# Mutating a minibinder against a fungal sulfhydryl oxidase

An arginine sits in a surface loop of the target, a sulfhydryl oxidase from Mucorineae (possibly a single domain of it). That loop and the neighbouring helices formed the site for a 91-residue minibinder. All structures here were computed, and every change in binding is a prediction rather than a measurement.

Target sequence: MTTQEKTNWQKENCPVDVEQLGRATWTLLHTAAAYYPDRPAPSQMESMRAFMTSIMEHYPCFGEEFKMYLEQEPVRVGNRKKLSAWLCRQHNKVNEKLGKPTFDCSLVFDRWLQGINKACEQ

Starting binder: MSAEELFEEFKSLLERADGRLDQSVLNRIGAIADQADSREAVSFLELAKSFIESKISGGESFAGLSRTQLETILRILSNLHSEEKEGLKSQ

Structure prediction before any mutation:
């Protein structure tokens, strides 16, 4: 079995590693936040708060650190802008702990909804 | 909702928690602020901050909460207040 054949088999048959899980999770969360309503109904607010809290509490890499982040800054679900900014701040806390560059949270919609420039056009 | 109604919900939340300040209660503080537009949320947060500050400075217990727990609540309220005020400046 070649190295490439083993890698393809592992992608299809094996659990993801923590780094791949992390990238997929942040993509999901940021996309969900970017499409969240500007004027959510009370039920939409409750549902999104429960979703974000549950995902953050169960995120495998940061059990106690996520507990601390959530205690310091509970999720904001009042509108899309607040939720997206909150998520970006949590993502930056994780990136700082991992020694990764932080993201300018004023650009969160450019990154996850609108695209930074024409190269993102589909 | 009015700031006064939000403030009463905030006090009731803490009274029902009766000294058990877990993540569910902390999340509910943010949820209360999320129910209103920024002007009402700022007014609510000012009422809530002043209330908690008075309990801390007066050495008073409220709803079975320790001084450390009151300080945690005040920090959350202060962060929420700053965010809401900054959002109003952008408008």
């Amino acid at each position: 079995m070649t190295t490439q054949e083993k890698t393809n088999w592992q992608k299809e048959n094996c659990p993801v590693d923590v780094e791949q899980l992390g990238r997929a999770t942040w993509t999901l969360l940021h996309t969900a936040a970017a499409y969240y309503p500007d004027r959510p109904a009370p039920s939409q607010m409750e549902s999104m708060r429960a979703f974000m809290t549950s995902i953050m509490e169960h995120y495998p890499c940061f059990g106690e650190e996520f507990k601390m982040y959530l205690e310091q800054e509970p999720v904001r679900v009042g509108n899309r802008k607040k939720l997206s900014a909150w998520l970006c701040r949590q993502h930056n806390k994780v990136n700082e702990k991992l020694g990764k560059p932080t993201f300018d949270c004023s650009l969160v919609f450019d990154r996850w909804l609108q695209g930074i420039n024409k190269a993102c056009e589909q | 909702m009015s700031a006064e109604e939000l403030f009463e919900e905030f006090k009731s939340l803490l009274e029902r928690a009766d000294g058990r300040l877990d993540q569910s209660v902390l999340n509910r503080i943010g949820a209360i602020a999320d129910q209103a537009d920024s002007r009402e949320a700022v007014s609510f947060l000012e009422l809530a901050k002043s209330f908690i500050e008075s309990k801390i400075s007066g050495g008073e217990s409220f709803a079975g909460l320790s001084r450390t727990q009151l300080e945690t609540i005040l920090r959350i309220l202060s962060n929420l207040h700053s965010e809401e005020k900054e959002g109003l400046k952008s408008q």

The loop arginine, Arg76, formed salt bridges with the binder's Asp34 in helix 2 and its Glu83 and Glu84 in helix 4. Each design below mutated the binder and was compared with the current lead, the best design up to that point.

## p.Arg28Glu

For p.Arg28Glu, the model expected binding to hold about steady, so the lead stayed. In helix 2, Arg28 had lain near the target's like-charged Arg49, whereas glutamate made no stable contact. The apparent repulsion probably cost little.

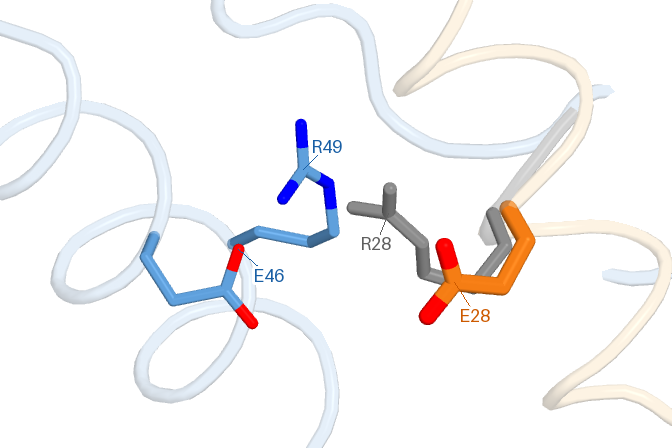
p.Arg28Glu near target Glu46 and Arg49, with the old side chain gray, the new one orange and target residues blue. Throughout, dashed lines are the polar contacts of just the one model drawn; the description keeps to bonds found in a majority of the models.

## p.Asp34Pro

The p.Asp34Pro mutation was predicted to make the binder bind far worse. Besides pairing with the target's Arg76, Asp34 had nestled against Arg76, Val77 and Gly78 and hydrogen-bonded to the backbone of the latter two. The variant could not be placed reliably. Proline lacks the carboxylate and may also have distorted helix 2.

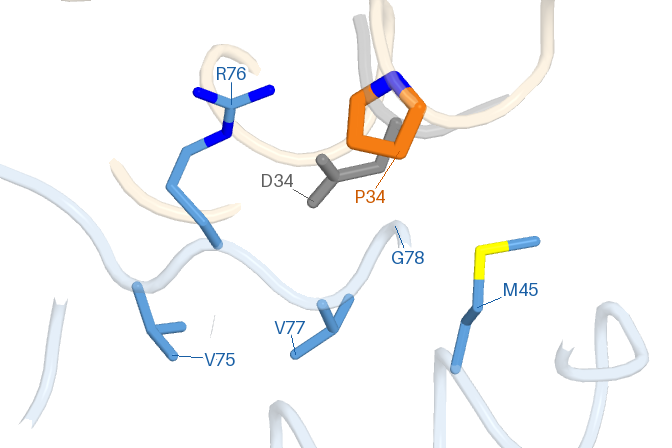
p.Asp34Pro laid onto the earlier pose, beside target Arg76, Val77 and Gly78.

## p.Asp34Leu

As a result of p.Asp34Leu, computed affinity fell steeply, again with no dependable pose. Leucine suits helices but can neither pair with the target's Arg76 nor accept backbone hydrogen bonds, suggesting that the polar contacts mattered.

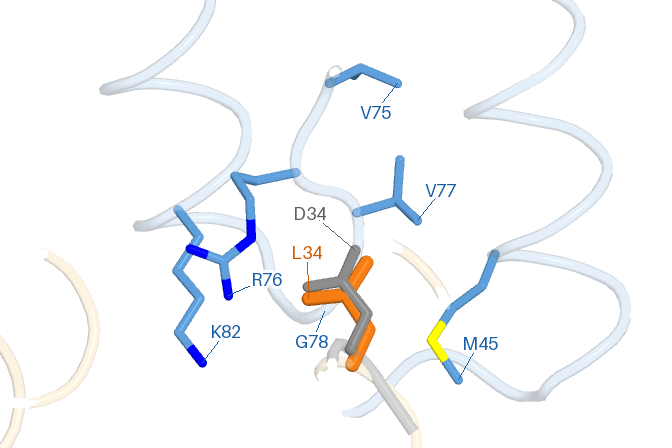
p.Asp34Leu laid onto the earlier pose, beside target Arg76, Val77 and Gly78.

## p.Leu80Ala

The predicted verdict on p.Leu80Ala was beneficial, and it became the lead. Leu80 in helix 4 had rested against the target's Arg76, which alanine only grazed. Less bulk may have left the arginine more room among its acidic partners.

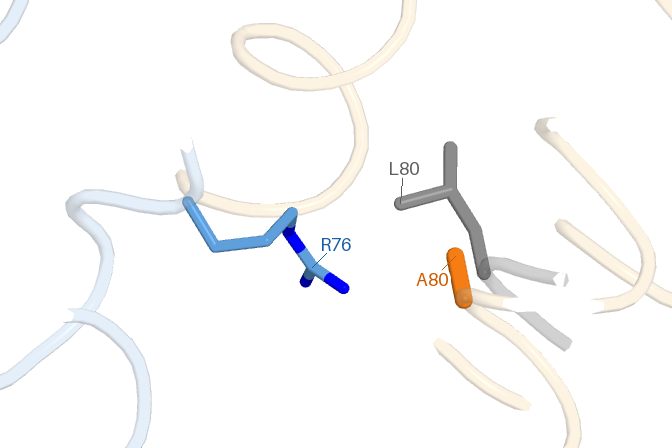
p.Leu80Ala beside target Arg76.

## p.Asn27Glu and p.Glu83Asp

Together, p.Asn27Glu and p.Glu83Asp were classed as strongly affinity-reducing in the model. In helix 2, Glu27 kept asparagine's hydrogen bond to the target's Thr53 and pressed against Thr53 and Arg49. Asp83 retained salt bridges to the target's Arg76 and Arg89, but the binder's Asp34 stopped packing on Arg76. This design alone could not apportion the blame.

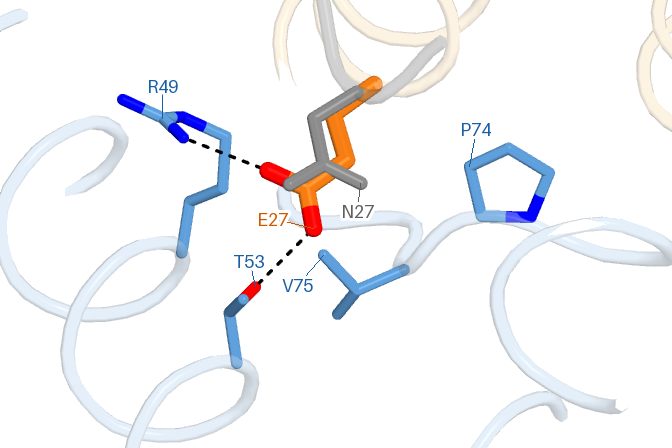
p.Asn27Glu near target Arg49 and Thr53.

## p.Gly30His

The p.Gly30His design fell far behind the current lead in predicted binding. Gly30 in helix 2 had only brushed the target's Arg76. Histidine packed against Pro74 and Arg76 and hydrogen-bonded to the backbone of Pro74 and Val75. Elsewhere, the binder's Gln23 and Ala31 lost packing on the target's Glu71 and Arg49, respectively, but the contacts did not clearly explain so large a drop.

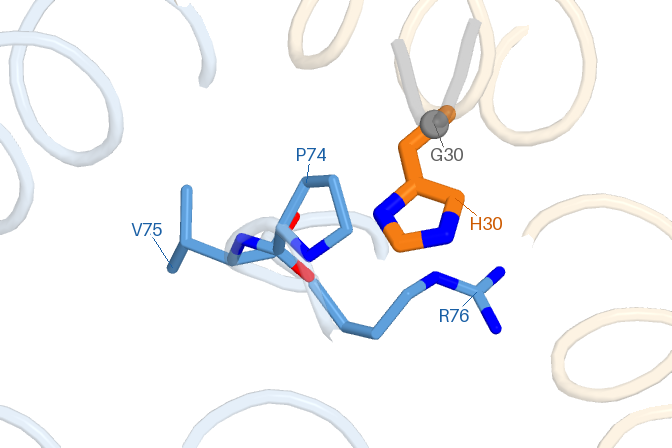
p.Gly30His beside target Pro74, Val75 and Arg76.

## p.Glu83Asp

For p.Glu83Asp alone, the model expected binding to fall. The salt bridges to the target's Arg76 and Arg89 survived, but the binder's Asp34 again lost its packing on Arg76, perhaps because the shorter acid repositioned that arginine. The earlier pair had fared worse still, implicating p.Asn27Glu too.

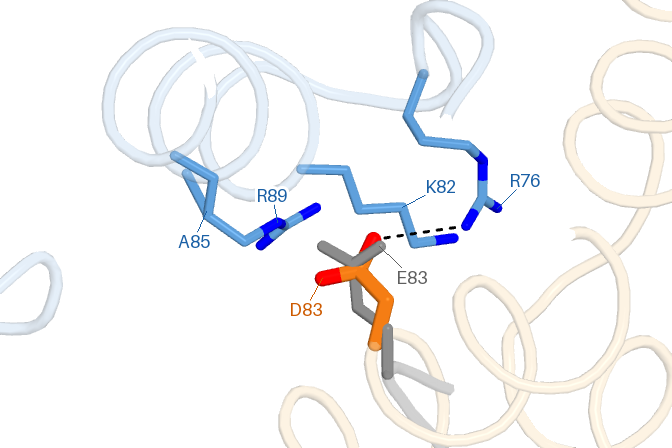
p.Glu83Asp near target Arg76 and Arg89.

## p.Gln35Glu

With p.Gln35Glu, the binder was predicted to bind better, and this design took the lead. Gln35 in helix 2 had made no lasting contact. Glutamate formed a salt bridge with the target's Arg49 and lay against Met45. Adding charge without changing size plausibly recruited a nearby basic residue.

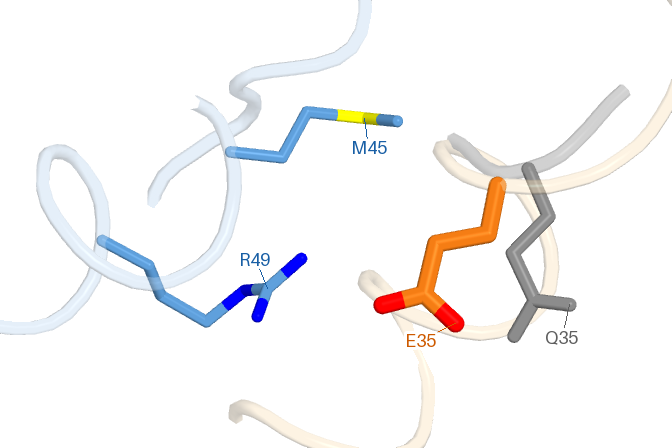
p.Gln35Glu beside target Met45 and Arg49.

## p.Ala80Asp

Following p.Ala80Asp, modelled affinity decreased. Where alanine had scarcely met the target, aspartate bridged to Arg76 and packed on it and Lys82. However, the binder shifted, and although new salt bridges formed, its Gln23 lost hold of the target's Leu70 and its Leu26 left Glu71. As with leucine, closer contact at position 80 seemed unhelpful.

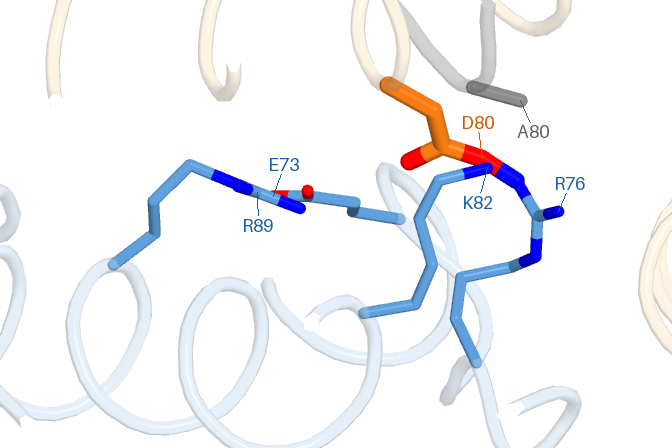
p.Ala80Asp near target Arg76 and Lys82, with the old binder laid onto the new pose.

## p.Ala31Tyr

The computed verdict on p.Ala31Tyr was highly detrimental. Ala31 in helix 2 had lightly touched the target's Arg49, while tyrosine spread across Met45, Arg49 and Val77. The binder's Glu35 lost both its Met45 contact and its Arg49 salt bridge, so the ring probably displaced a more valuable interaction.

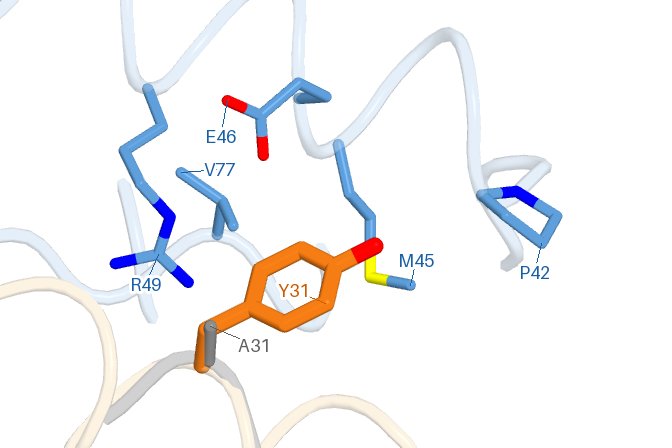
p.Ala31Tyr among target Met45, Arg49 and Val77.

## p.Glu83Asp with Glu35 present

On this lead, p.Glu83Asp was classed as affinity-reducing by prediction. Aspartate kept both salt bridges but lost the packing that Glu83 now made on the target's Lys82, and the binder's Glu35 came near the like-charged target Glu46. Glutamate's extra reach apparently mattered in both backgrounds.

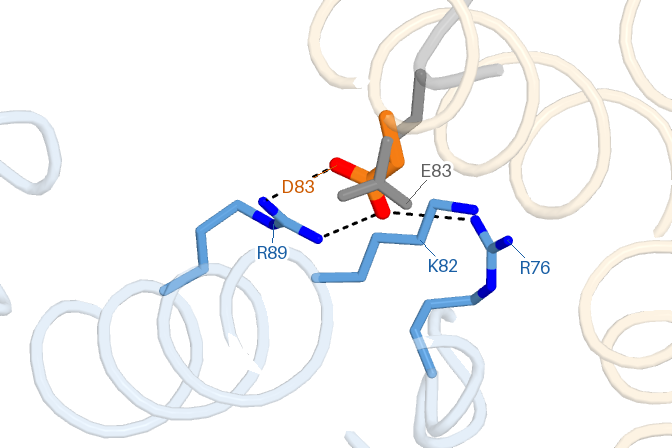
p.Glu83Asp near target Arg76, Lys82 and Arg89.

## p.Ala80Gly and p.Glu84Met

The pairing of p.Ala80Gly and p.Glu84Met badly underperformed the current lead in the model, yielding no trustworthy pose. Methionine could not replace Glu84's salt bridges to the target's Arg76 and Lys82, and glycine may have loosened helix 4. Either could have been responsible.

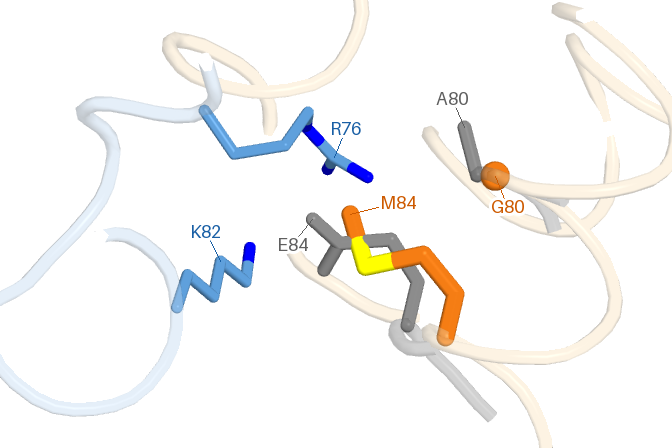
p.Ala80Gly and p.Glu84Met near target Arg76 and Lys82.

## p.Asp34Lys

For p.Asp34Lys, the model expected binding to fall sharply and found no convincing placement. Lysine would face the target's Arg76 with a like charge and could not accept aspartate's hydrogen bonds from the loop backbone.

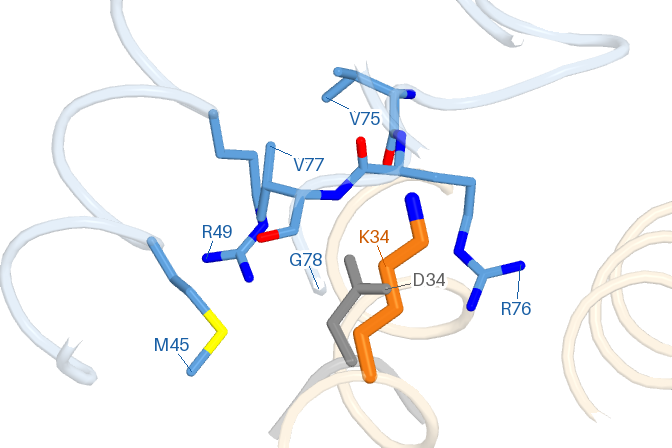
p.Asp34Lys laid onto the earlier pose, beside target Arg76, Val77 and Gly78.

## p.Asn27Leu

The p.Asn27Leu mutation was predicted to make the binder bind worse. Leucine packed on the target's Arg49 and Thr53 but gave up asparagine's hydrogen bond to Thr53, and the binder's Gln23 lost contact with the target's Leu70. Hydrophobic contact seemed a poor exchange.

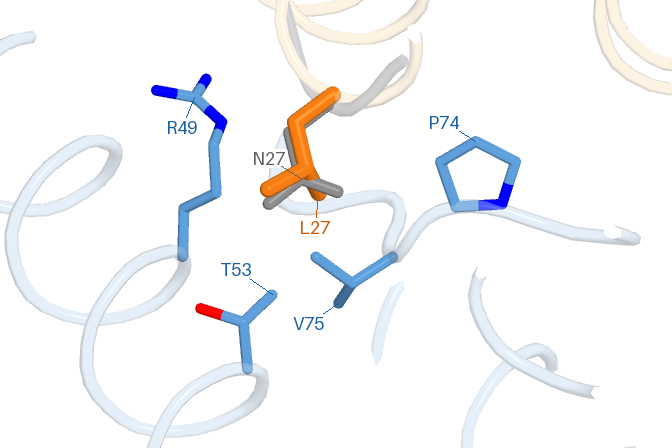
p.Asn27Leu near target Arg49 and Thr53.

## p.Leu26Tyr and p.Ile76Met

As a result of p.Leu26Tyr and p.Ile76Met, predicted affinity dropped greatly. Tyr26 in helix 2 still lay against the target's Glu71, and Met76 in helix 4 against its Pro74. The unchanged contacts explained neither the loss nor which mutation caused it.

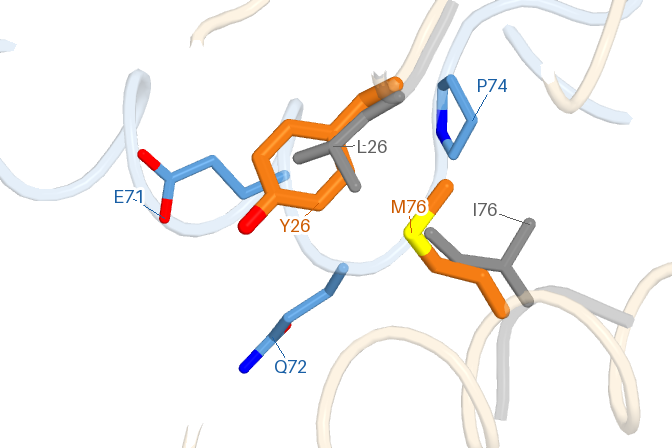
p.Leu26Tyr and p.Ile76Met near target Glu71, Gln72 and Pro74.

## p.Asn27Met

The modelled verdict on p.Asn27Met was severely detrimental. Like leucine, methionine packed on the target's Arg49 and Thr53 without the hydrogen bond, and the binder's Glu35 came away from Met45 and Arg49. Since glutamate had kept that bond in a design that also suffered, asparagine's compactness may have mattered alongside its polarity.

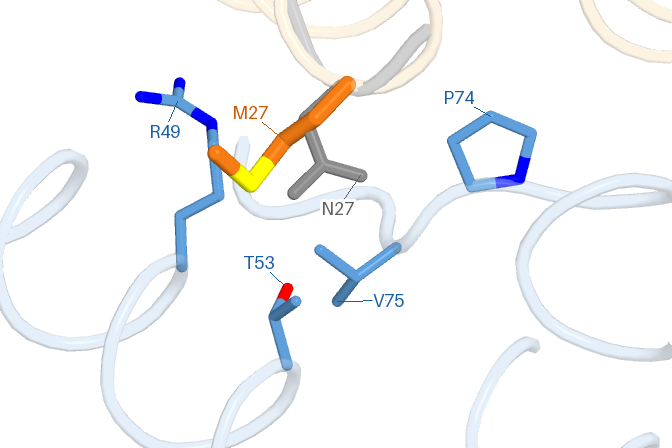
p.Asn27Met near target Arg49 and Thr53.

## p.Gly30His and p.Thr72His

Combined, p.Gly30His and p.Thr72His were classed as affinity-enhancing in the model and became the lead. His30 again hydrogen-bonded to the backbone of the target's Pro74 and Val75 and packed on Pro74 and Arg76. In helix 4, Thr72 had just skimmed the target's Glu71; His72 packed on it and hydrogen-bonded to its backbone.

Alone, p.Gly30His had done poorly, but that was before Glu35 arrived. Either His72 or the changed background could explain the reversal, so neither histidine could be credited separately.

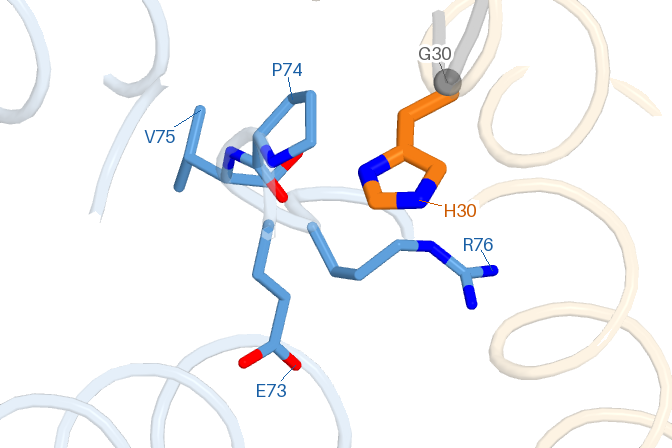
p.Gly30His beside target Pro74, Val75 and Arg76.

## p.Asp34Glu and p.Ile76Val

With p.Asp34Glu and p.Ile76Val, the design trailed the current lead widely in predicted binding and had no reliable pose. Glutamate preserved the charge but may have been too long for the target's Val77 and Gly78 backbone, while valine may have weakened packing on its Pro74. Their effects were not separated.

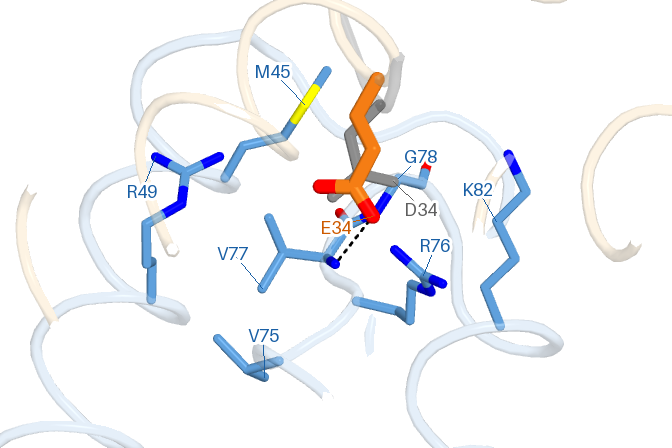
p.Asp34Glu near target Arg76, Val77 and Gly78.

## p.His72Trp

For p.His72Trp, the model expected binding to fall, and the lead stayed. Tryptophan kept both the packing and the backbone hydrogen bond at the target's Glu71. The larger ring may have fitted less well, though the contacts showed no clear cause.

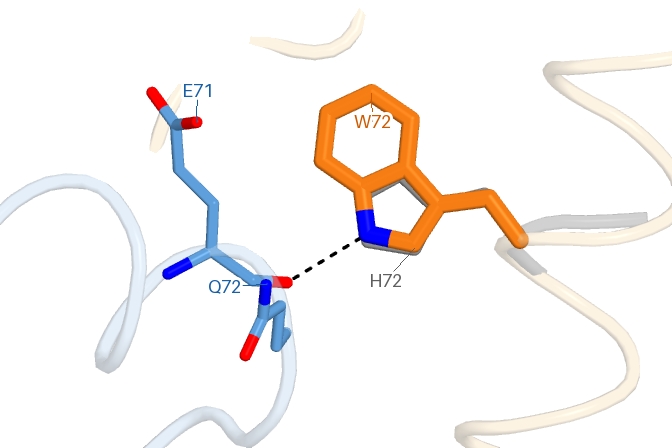
p.His72Trp beside target Glu71 and Gln72.

## The resulting binder

The best design carried p.Gly30His, p.Gln35Glu, p.Thr72His and p.Leu80Ala. It was predicted to bind far better than the starting design, with a confidently modelled interface.

Final binder: MSAEELFEEFKSLLERADGRLDQSVLNRIHAIADEADSREAVSFLELAKSFIESKISGGESFAGLSRTQLEHILRILSNAHSEEKEGLKSQ

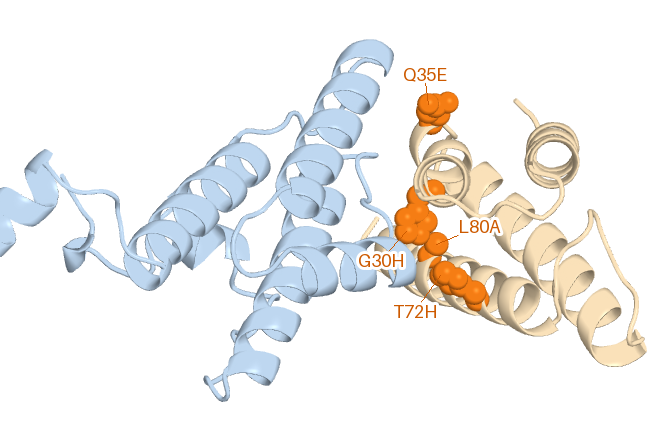
The final complex, with the target pale blue, the binder pale orange and side chains that differ from the start as orange spheres.

## What this target wants

The predictions favored well-placed acids around the target's basic residues. Binder Asp34 engaged Arg76 and the loop backbone, and every design replacing it lost a reliable pose. Glutamates at binder positions 83 and 84 linked Arg76 with Arg89 and Lys82, respectively, while Glu35 reached Arg49.

They also favored alanine at binder positions 31 and 80, compact polar Asn27 against the target's Thr53, and His30 with His72 bonding to target backbone. Binder Gln23, Leu26 and Ile76 covered the target's Leu70, Glu71 and Pro74, though none was tested alone.

The changes to avoid, by these predictions, were shortening Glu83, adding bulk at 27, 31 or 80, and enlarging His72 to tryptophan. Extra contacts often accompanied weaker predicted binding when they came at the expense of existing ones.